Binding the loops of a pentapeptide repeat protein

The surface covered here is a patch of loops on a pentapeptide repeat protein from Actinomycetes. It offers a tryptophan, a tyrosine, an arginine and several acidic side chains to a 64-residue helical minibinder.

Target sequence: MYKTMPQSWATELAGKDISGKDMSNYDLTDINLEGSICKGCSFRGSMVAWANLKSADFTDADFTNAILSESDLRGATLTRANFTNAYLVPVTASPRQFSESTGWDASNAILYSP

Starting binder: NEEDRLLDERIKLMKQARDKFGESEIVKNLQERVDEIEAQAGKELSKEEVLRVAIEVIKETLKQ

Modelled complex:
């Protein structure tokens, strides 16, 4: 069962530095984090579907058990991000973006790449 | 570039379909059909060609 996110999260976090924020176990459907700095954020167990994640910095972020289907990760930094048991079918992103992340592979991802 | 523009358009149109039809068989069937089209990228069709076909399929669904 997902927690309901505060309404302010849905549209007011884009471009902001929210590093270390615990967003675990939330329904974050449609969240806009474009250009945000989310270093070390937790999305553990969250629904992160249909999200605008473009150009965000997810260095050290935890996406363990998250569902990211239909989300846009173009230009995002995923250094040391953890995608263990995450579901990335489908996600808009280049495979190159995941080179320094963990837990990602063909069994849990389909990438729509430029 | 053109592929980024087409990706932007496809995402926008898929959200419109989701918003119009909700969590319905129409959207599930559309998603499956788009996934099948996009699986052809890099085979006989380029990524741009499959994106254009997917966009047209979504547009036809939105006309219902």
């Amino acid at each position: 069962m997902y927690k309901t996110m505060p309404q302010s999260w849905a549209t007011e976090l884009a471009g902001k530095d929210i590093s270390g924020k615990d967003m675990s176990n939330y329904d974050l459907t449609d969240i806009n984090l474009e250009g945000s700095i989310c270093k070390g954020c937790s999305f553990r167990g969250s629904m992160v579907a249909w999200a605008n994640l473009k150009s965000a910095d997810f260095t050290d972020a935890d996406f363990t058990n998250a569902i990211l289907s239909e989300s846009d990760l173009r230009g995002a930094t995923l250094t040391r991000a953890n995608f263990t048991n995450a579901y990335l079918v489908p996600v808009t992103a280049s495979p190159r973006q995941f080179s320094e992340s963990t837990g990602w592979d063909a069994s849990n991802a389909i990438l729509y790449s430029p | 570039n053109e592929e980024d523009r087409l990706l932007d358009e496809r995402i926008k149109l898929m959200k419109q379909a989701r918003d119009k039809f909700g969590e319905s068989e129409i959207v599930k069937n559309l998603q499956e059909r788009v996934d099948e089209i996009e699986a052809q990228a890099g085979k006989e069709l380029s990524k741009e060609e499959v994106l254009r076909v997917a966009i047209e399929v979504i547009k036809e669904t939105l006309k219902q």

Every structure and binding outcome below comes from computation rather than experiment.

At the start, the binder's first helix makes most of the contacts, reaching from target P114 and R74 to target W50 and D30. Its second helix touches target Y112. Each candidate makes substitutions in the best design so far and is compared with it.

1. Q: Is it true that D to E at position 8, with I to A at position 11, makes a poorer binder? A: Yes, predicted binding is far weaker. In the first helix, D8 pairs with target R74, and I11 rests against target D72 and T92. The candidate has no reliable placement, and neither substitution can be blamed alone.

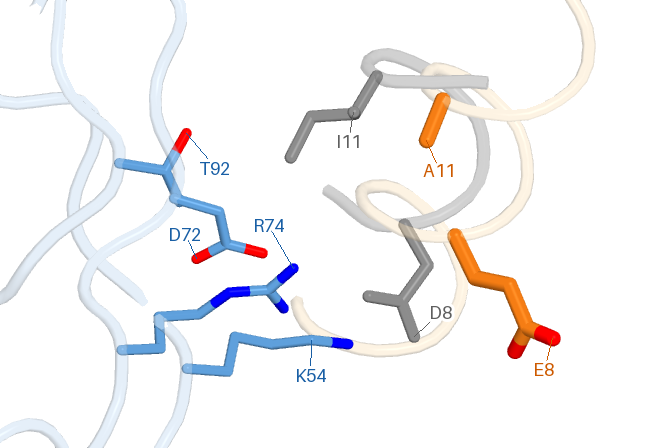
Substitutions at positions 8 and 11 are overlaid on the earlier pose, with old side chains gray, new ones orange, and target D72, R74 and T92 blue. Dashes in these pictures mark polar contacts in a single prediction; only those that persist from model to model count as bonds in the text.

2. Q: Does I to Y at position 11, with D to T at position 35, make a stronger binder? A: No, it is predicted to bind about as well. Y11 gains hydrogen bonds to the target backbone at W50 and A51, while position 35, in the second helix, loses its bond to target Y112. These changes may offset each other, and the starting design stays.

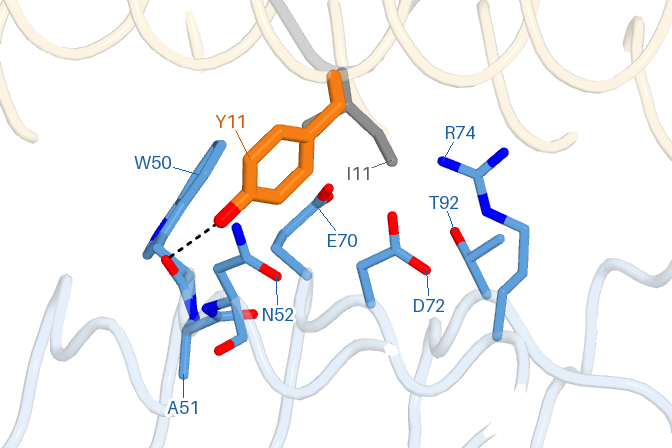
I to Y at position 11, with target W50, A51 and D72.

3. Q: Could R to Y at position 10 boost binding? A: No, it is expected to reduce binding sharply. R10, in the first helix, hydrogen-bonds to target T92 and leans on target Y112. With tyrosine, no convincing complex emerges, perhaps because a rigid, neutral ring cannot replace a flexible, positive side chain.

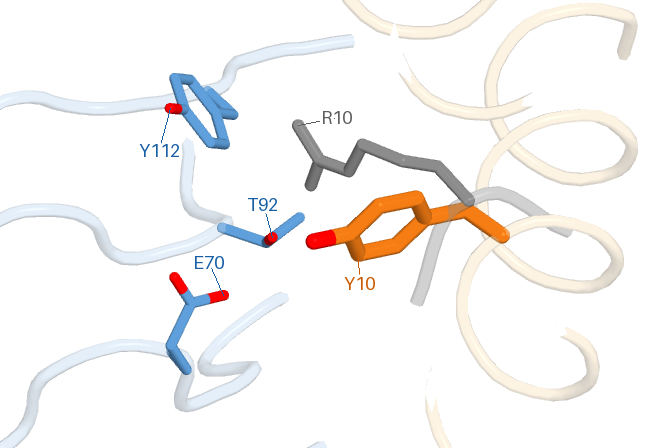
R to Y at position 10, overlaid on the earlier pose with target E70, T92 and Y112.

4. Q: Does L to E at position 7 weaken binding? A: Yes, the predicted loss is large. L7, in the first helix, nestles among target R74, T92 and P114. Glutamate leaves the placement uncertain, plausibly because burying a charge there is costly.

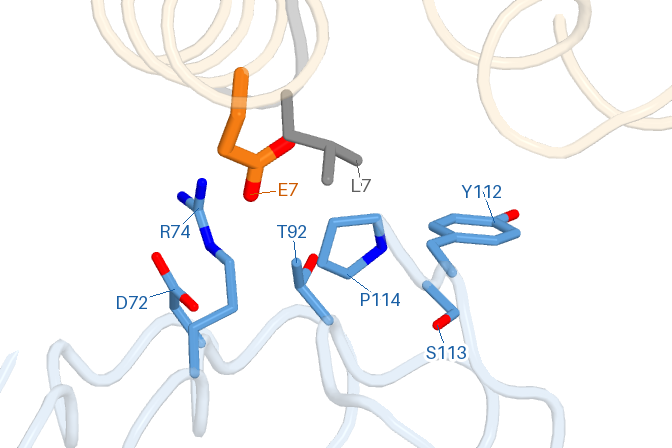
L to E at position 7, overlaid on the earlier pose with target R74, T92 and P114.

5. Q: Is D to Q at position 8, with E to M at position 38, harmful or helpful? A: Harmful in the prediction, with no dependable pose. Neutral glutamine cannot keep D8's salt bridge to target R74. That may matter, but the second helix's E38, which touches target Y112, changes too.

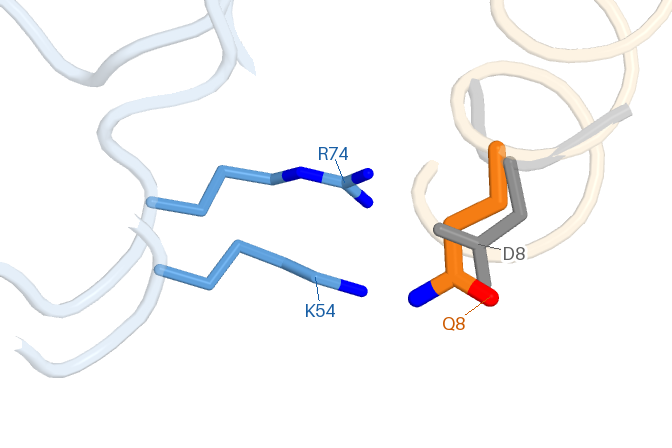
D to Q at position 8, overlaid on the earlier pose with target K54 and R74.

6. Q: Is it true that K to E at position 47 makes a poorer binder? A: No, predicted binding is stronger, and this becomes the best design so far. K47, in the third helix, only grazes target S113 and P114, and E47 makes no lasting contact, so local contacts do not explain the gain. Elsewhere, binder E23 gains packing and a hydrogen bond with target W50. Binder L7 reaches target Y112 as binder D35 and E38 release it.

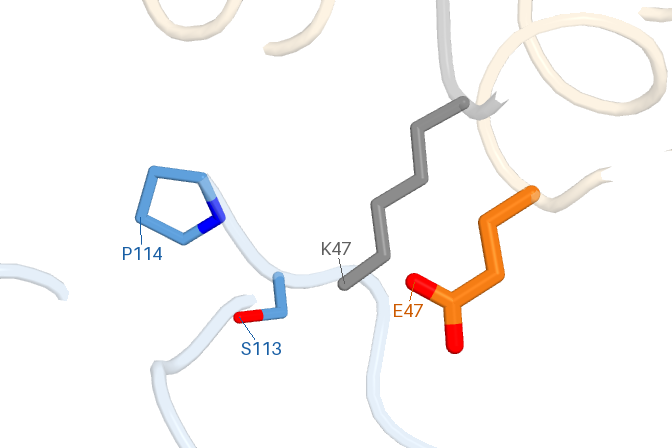
K to E at position 47, with target S113 and P114.

7. Q: Does M to R at position 14, with E to W at position 23, make a stronger binder? A: No, it is modelled as weaker. Both positions still touch target W50, and R14 adds a salt bridge to target E70 and a hydrogen bond to the target backbone at P114. However, E23's hydrogen bond disappears and the pose shifts, which may outweigh those additions.

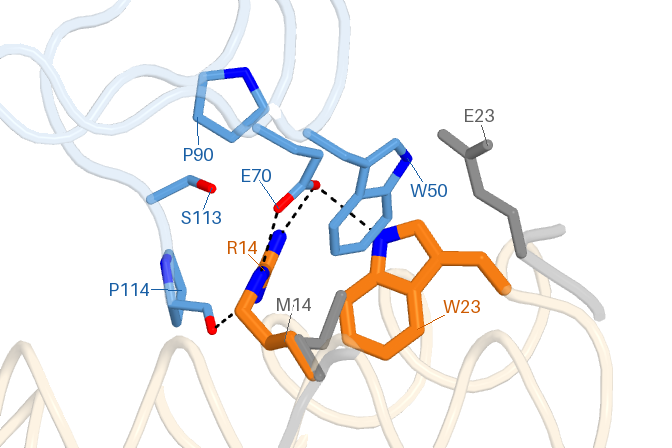
M to R at position 14 and E to W at position 23, with target W50, E70 and P114.

8. Q: Could R to L at position 10 boost binding? A: No, computed binding falls steeply, with no trustworthy placement. In the best design so far, R10 forms a salt bridge with target E70 while touching target Y112. Leucine offers packing but no charge, which probably accounts for the loss.

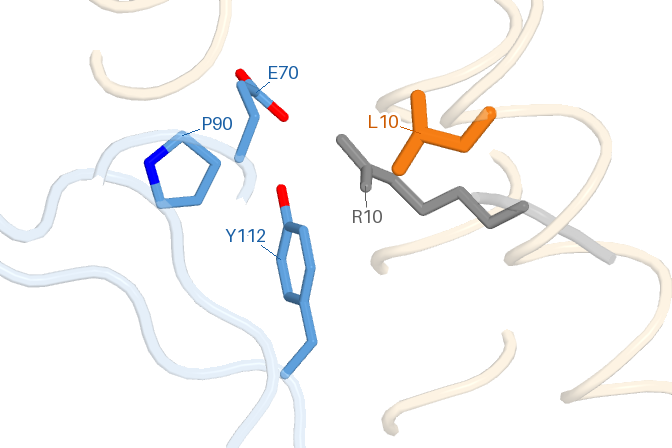
R to L at position 10, with target E70, P90 and Y112.

9. Q: Does D to G at position 8, with R to G at position 10, weaken binding? A: Yes, predicted binding drops greatly, and no clear pose remains. The side chains that pair with target R74 and E70 both vanish, and two glycines may also loosen the helix.

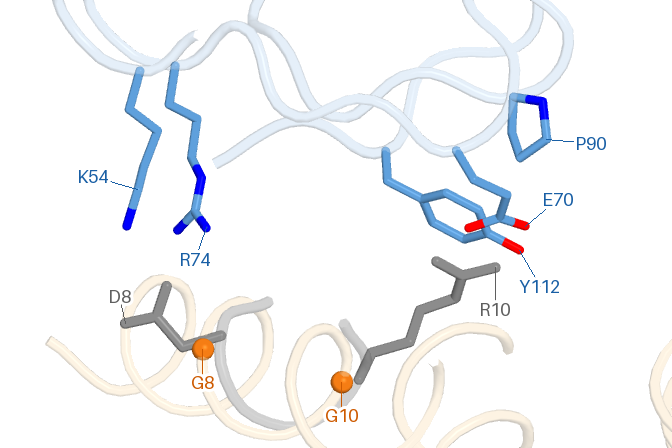
Glycine substitutions at positions 8 and 10, overlaid on the earlier pose with target E70, R74 and Y112.

10. Q: Is R to M at position 10 harmful or helpful? A: Very harmful in the model, leaving the complex unresolved. Methionine is long and flexible like arginine but cannot form a salt bridge with target E70, which suggests that shape alone is insufficient.

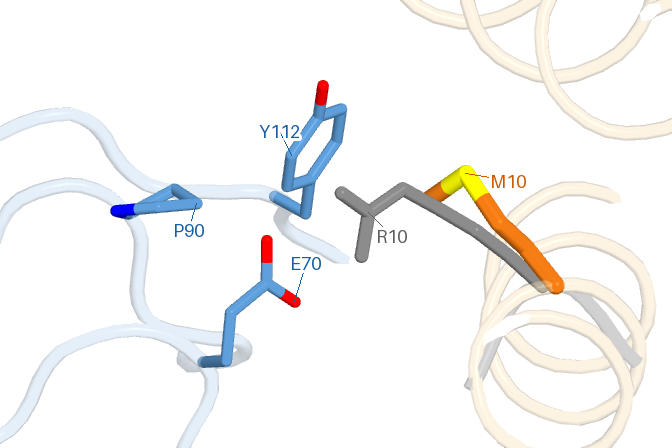
R to M at position 10, overlaid on the earlier pose with target E70 and Y112.

11. Q: Is it true that K to E at position 15 makes a poorer binder? A: Yes, it is predicted to be far poorer, without a credible pose. K15, in the first helix, pairs with target D30, lies against target W50 and hydrogen-bonds to that residue's backbone. Glutamate cannot donate that bond and may repel the aspartate.

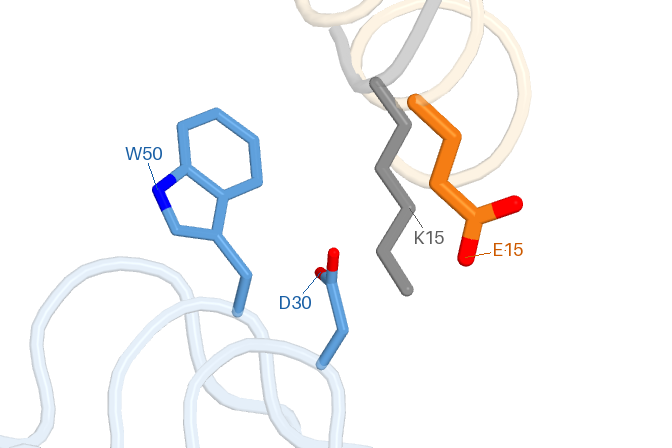
K to E at position 15, overlaid on the earlier pose with target D30 and W50.

12. Q: Does K to L at position 15 make a stronger binder? A: No, modelled binding is much weaker, and placement is again uncertain. Leucine would not repel target D30, so losing lysine's positive, hydrogen-bonding tip is the likelier explanation for both results here.

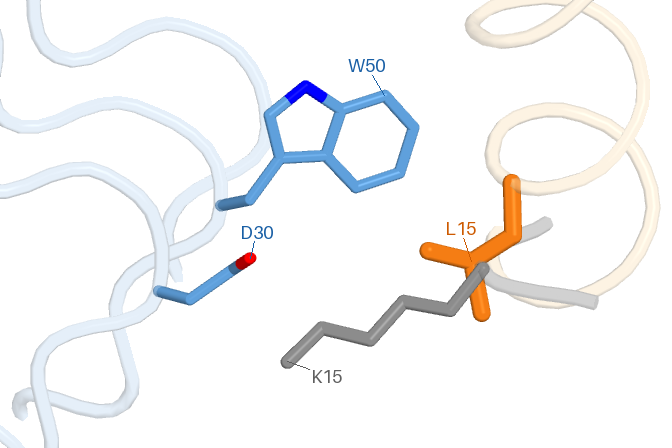
K to L at position 15, with target D30 and W50.

13. Q: Could A to Q at position 54 boost binding? A: Yes, the predicted gain is large, and the substitution is kept. A54, in the third helix, has no consistent target contact, whereas glutamine hydrogen-bonds to target Y112. Its longer, polar side chain probably explains the gain, even as binder I11 loses touch with target T92.

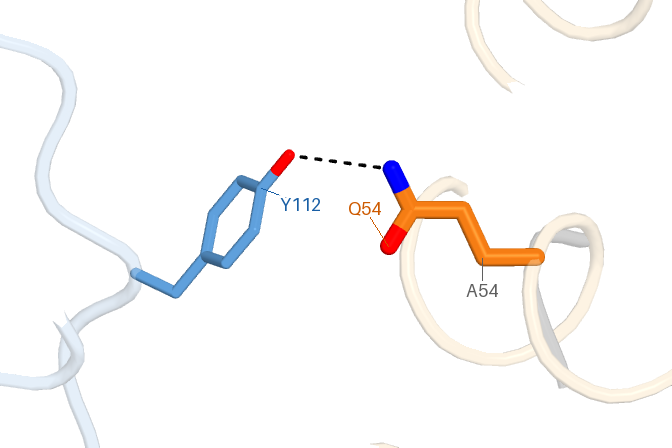
A to Q at position 54, with target Y112.

14. Q: Does R to P at position 10, with G to D at position 42, weaken binding? A: Yes, computed binding is far weaker, with no settled pose. Proline removes the salt bridge to target E70 and may distort the helix. Binder G42 lies in a loop without stable target contact, though its replacement could also contribute.

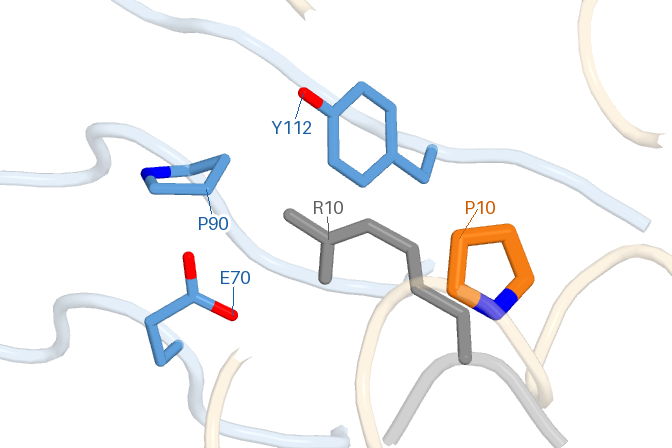
R to P at position 10, overlaid on the earlier pose with target E70 and Y112.

15. Q: Is E to Q at both positions 3 and 47 harmful or helpful? A: Helpful in the prediction, and both substitutions carry forward. Position 3 touches target P114 either way. Where E47 only brushes target S113, Q47 sits against target Y112 and S113 and hydrogen-bonds to the latter's backbone. Binder L51 also reaches target Y112, while binder D4 loses a backbone hydrogen bond to target R74. The contacts point toward position 47, but neither substitution is tested alone.

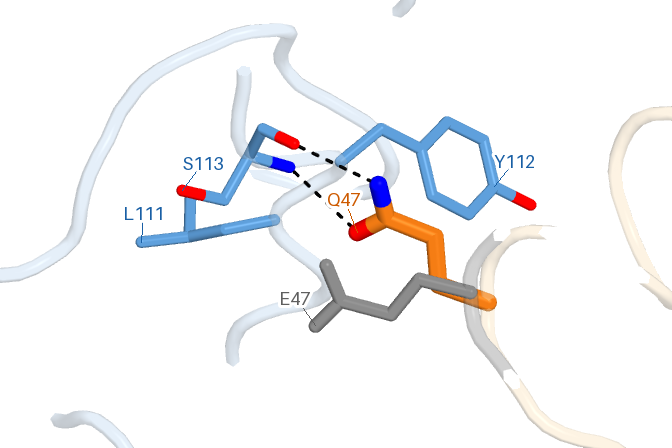
E to Q at position 47, with target L111, Y112 and S113.

16. Q: Is it true that I to K at position 11 makes a poorer binder? A: Yes, predicted binding is weaker. I11 rests against target D72, but lysine does not pair with that acid. It touches target W50 in a different pose, suggesting that the charge fits the original arrangement poorly.

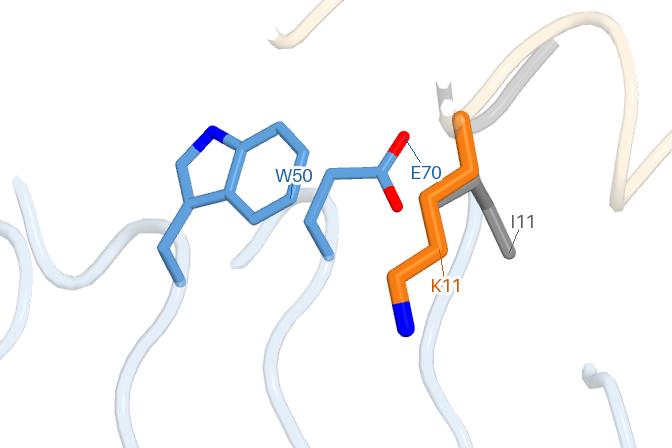
I to K at position 11, with the old binder overlaid on the new pose beside target W50 and E70.

17. Q: Does M to V at position 14, with Q to Y at position 47, make a stronger binder? A: No, it is predicted to be much weaker. V14 still touches target W50, and Y47 retains glutamine's contacts with target Y112 and S113. Binder L51 loses contact with target Y112, but that hardly explains so large a drop.

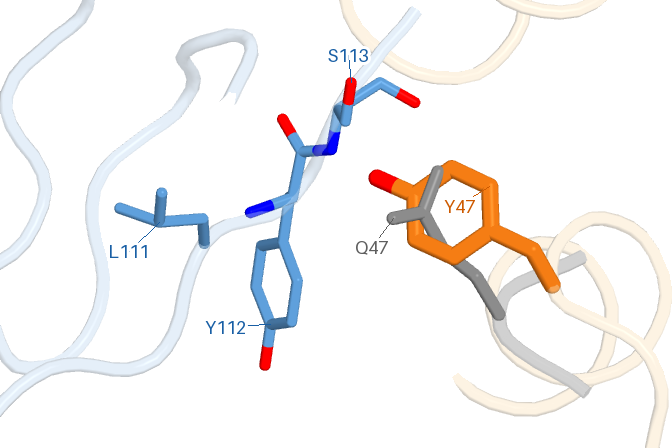
Q to Y at position 47, with target L111, Y112 and S113.

The best design overall is candidate 15, predicted to bind far better than the start. It differs by E to Q at position 3, K to Q at position 47 and A to Q at position 54.

Final binder: NEQDRLLDERIKLMKQARDKFGESEIVKNLQERVDEIEAQAGKELSQEEVLRVQIEVIKETLKQ

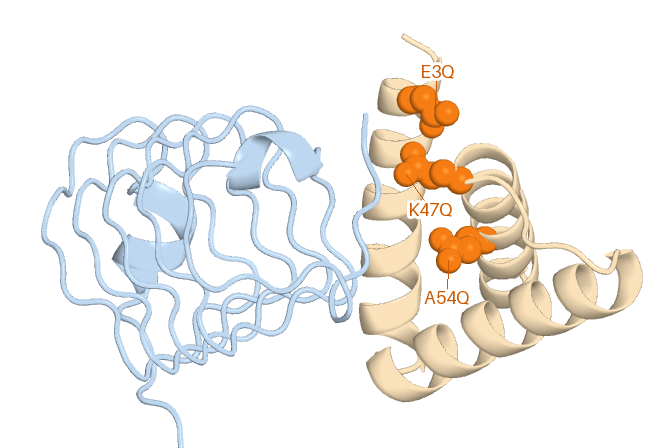
The final complex, with the target pale blue, the binder pale orange and side chains that differ from the start as orange spheres.

The predictions favor a first helix that matches the target's charges: aspartates at binder positions 4 and 8 for target R74, arginine at 10 for target E70, and arginine at 18 for target D30. Binder L7 and I11 supply nonpolar packing, while binder M14, K15, R18 and E23 surround target W50. On the third helix, they favor glutamines at 47 and 54, hydrogen-bonding to the target's S113 backbone and Y112 respectively, with binder L51 against that tyrosine.

They argue against replacing binder R10 or K15, or introducing glutamate at 7 or lysine at 11. Changes at 8 and 14, and tyrosine at 47, also fare poorly, though these appear only alongside other substitutions.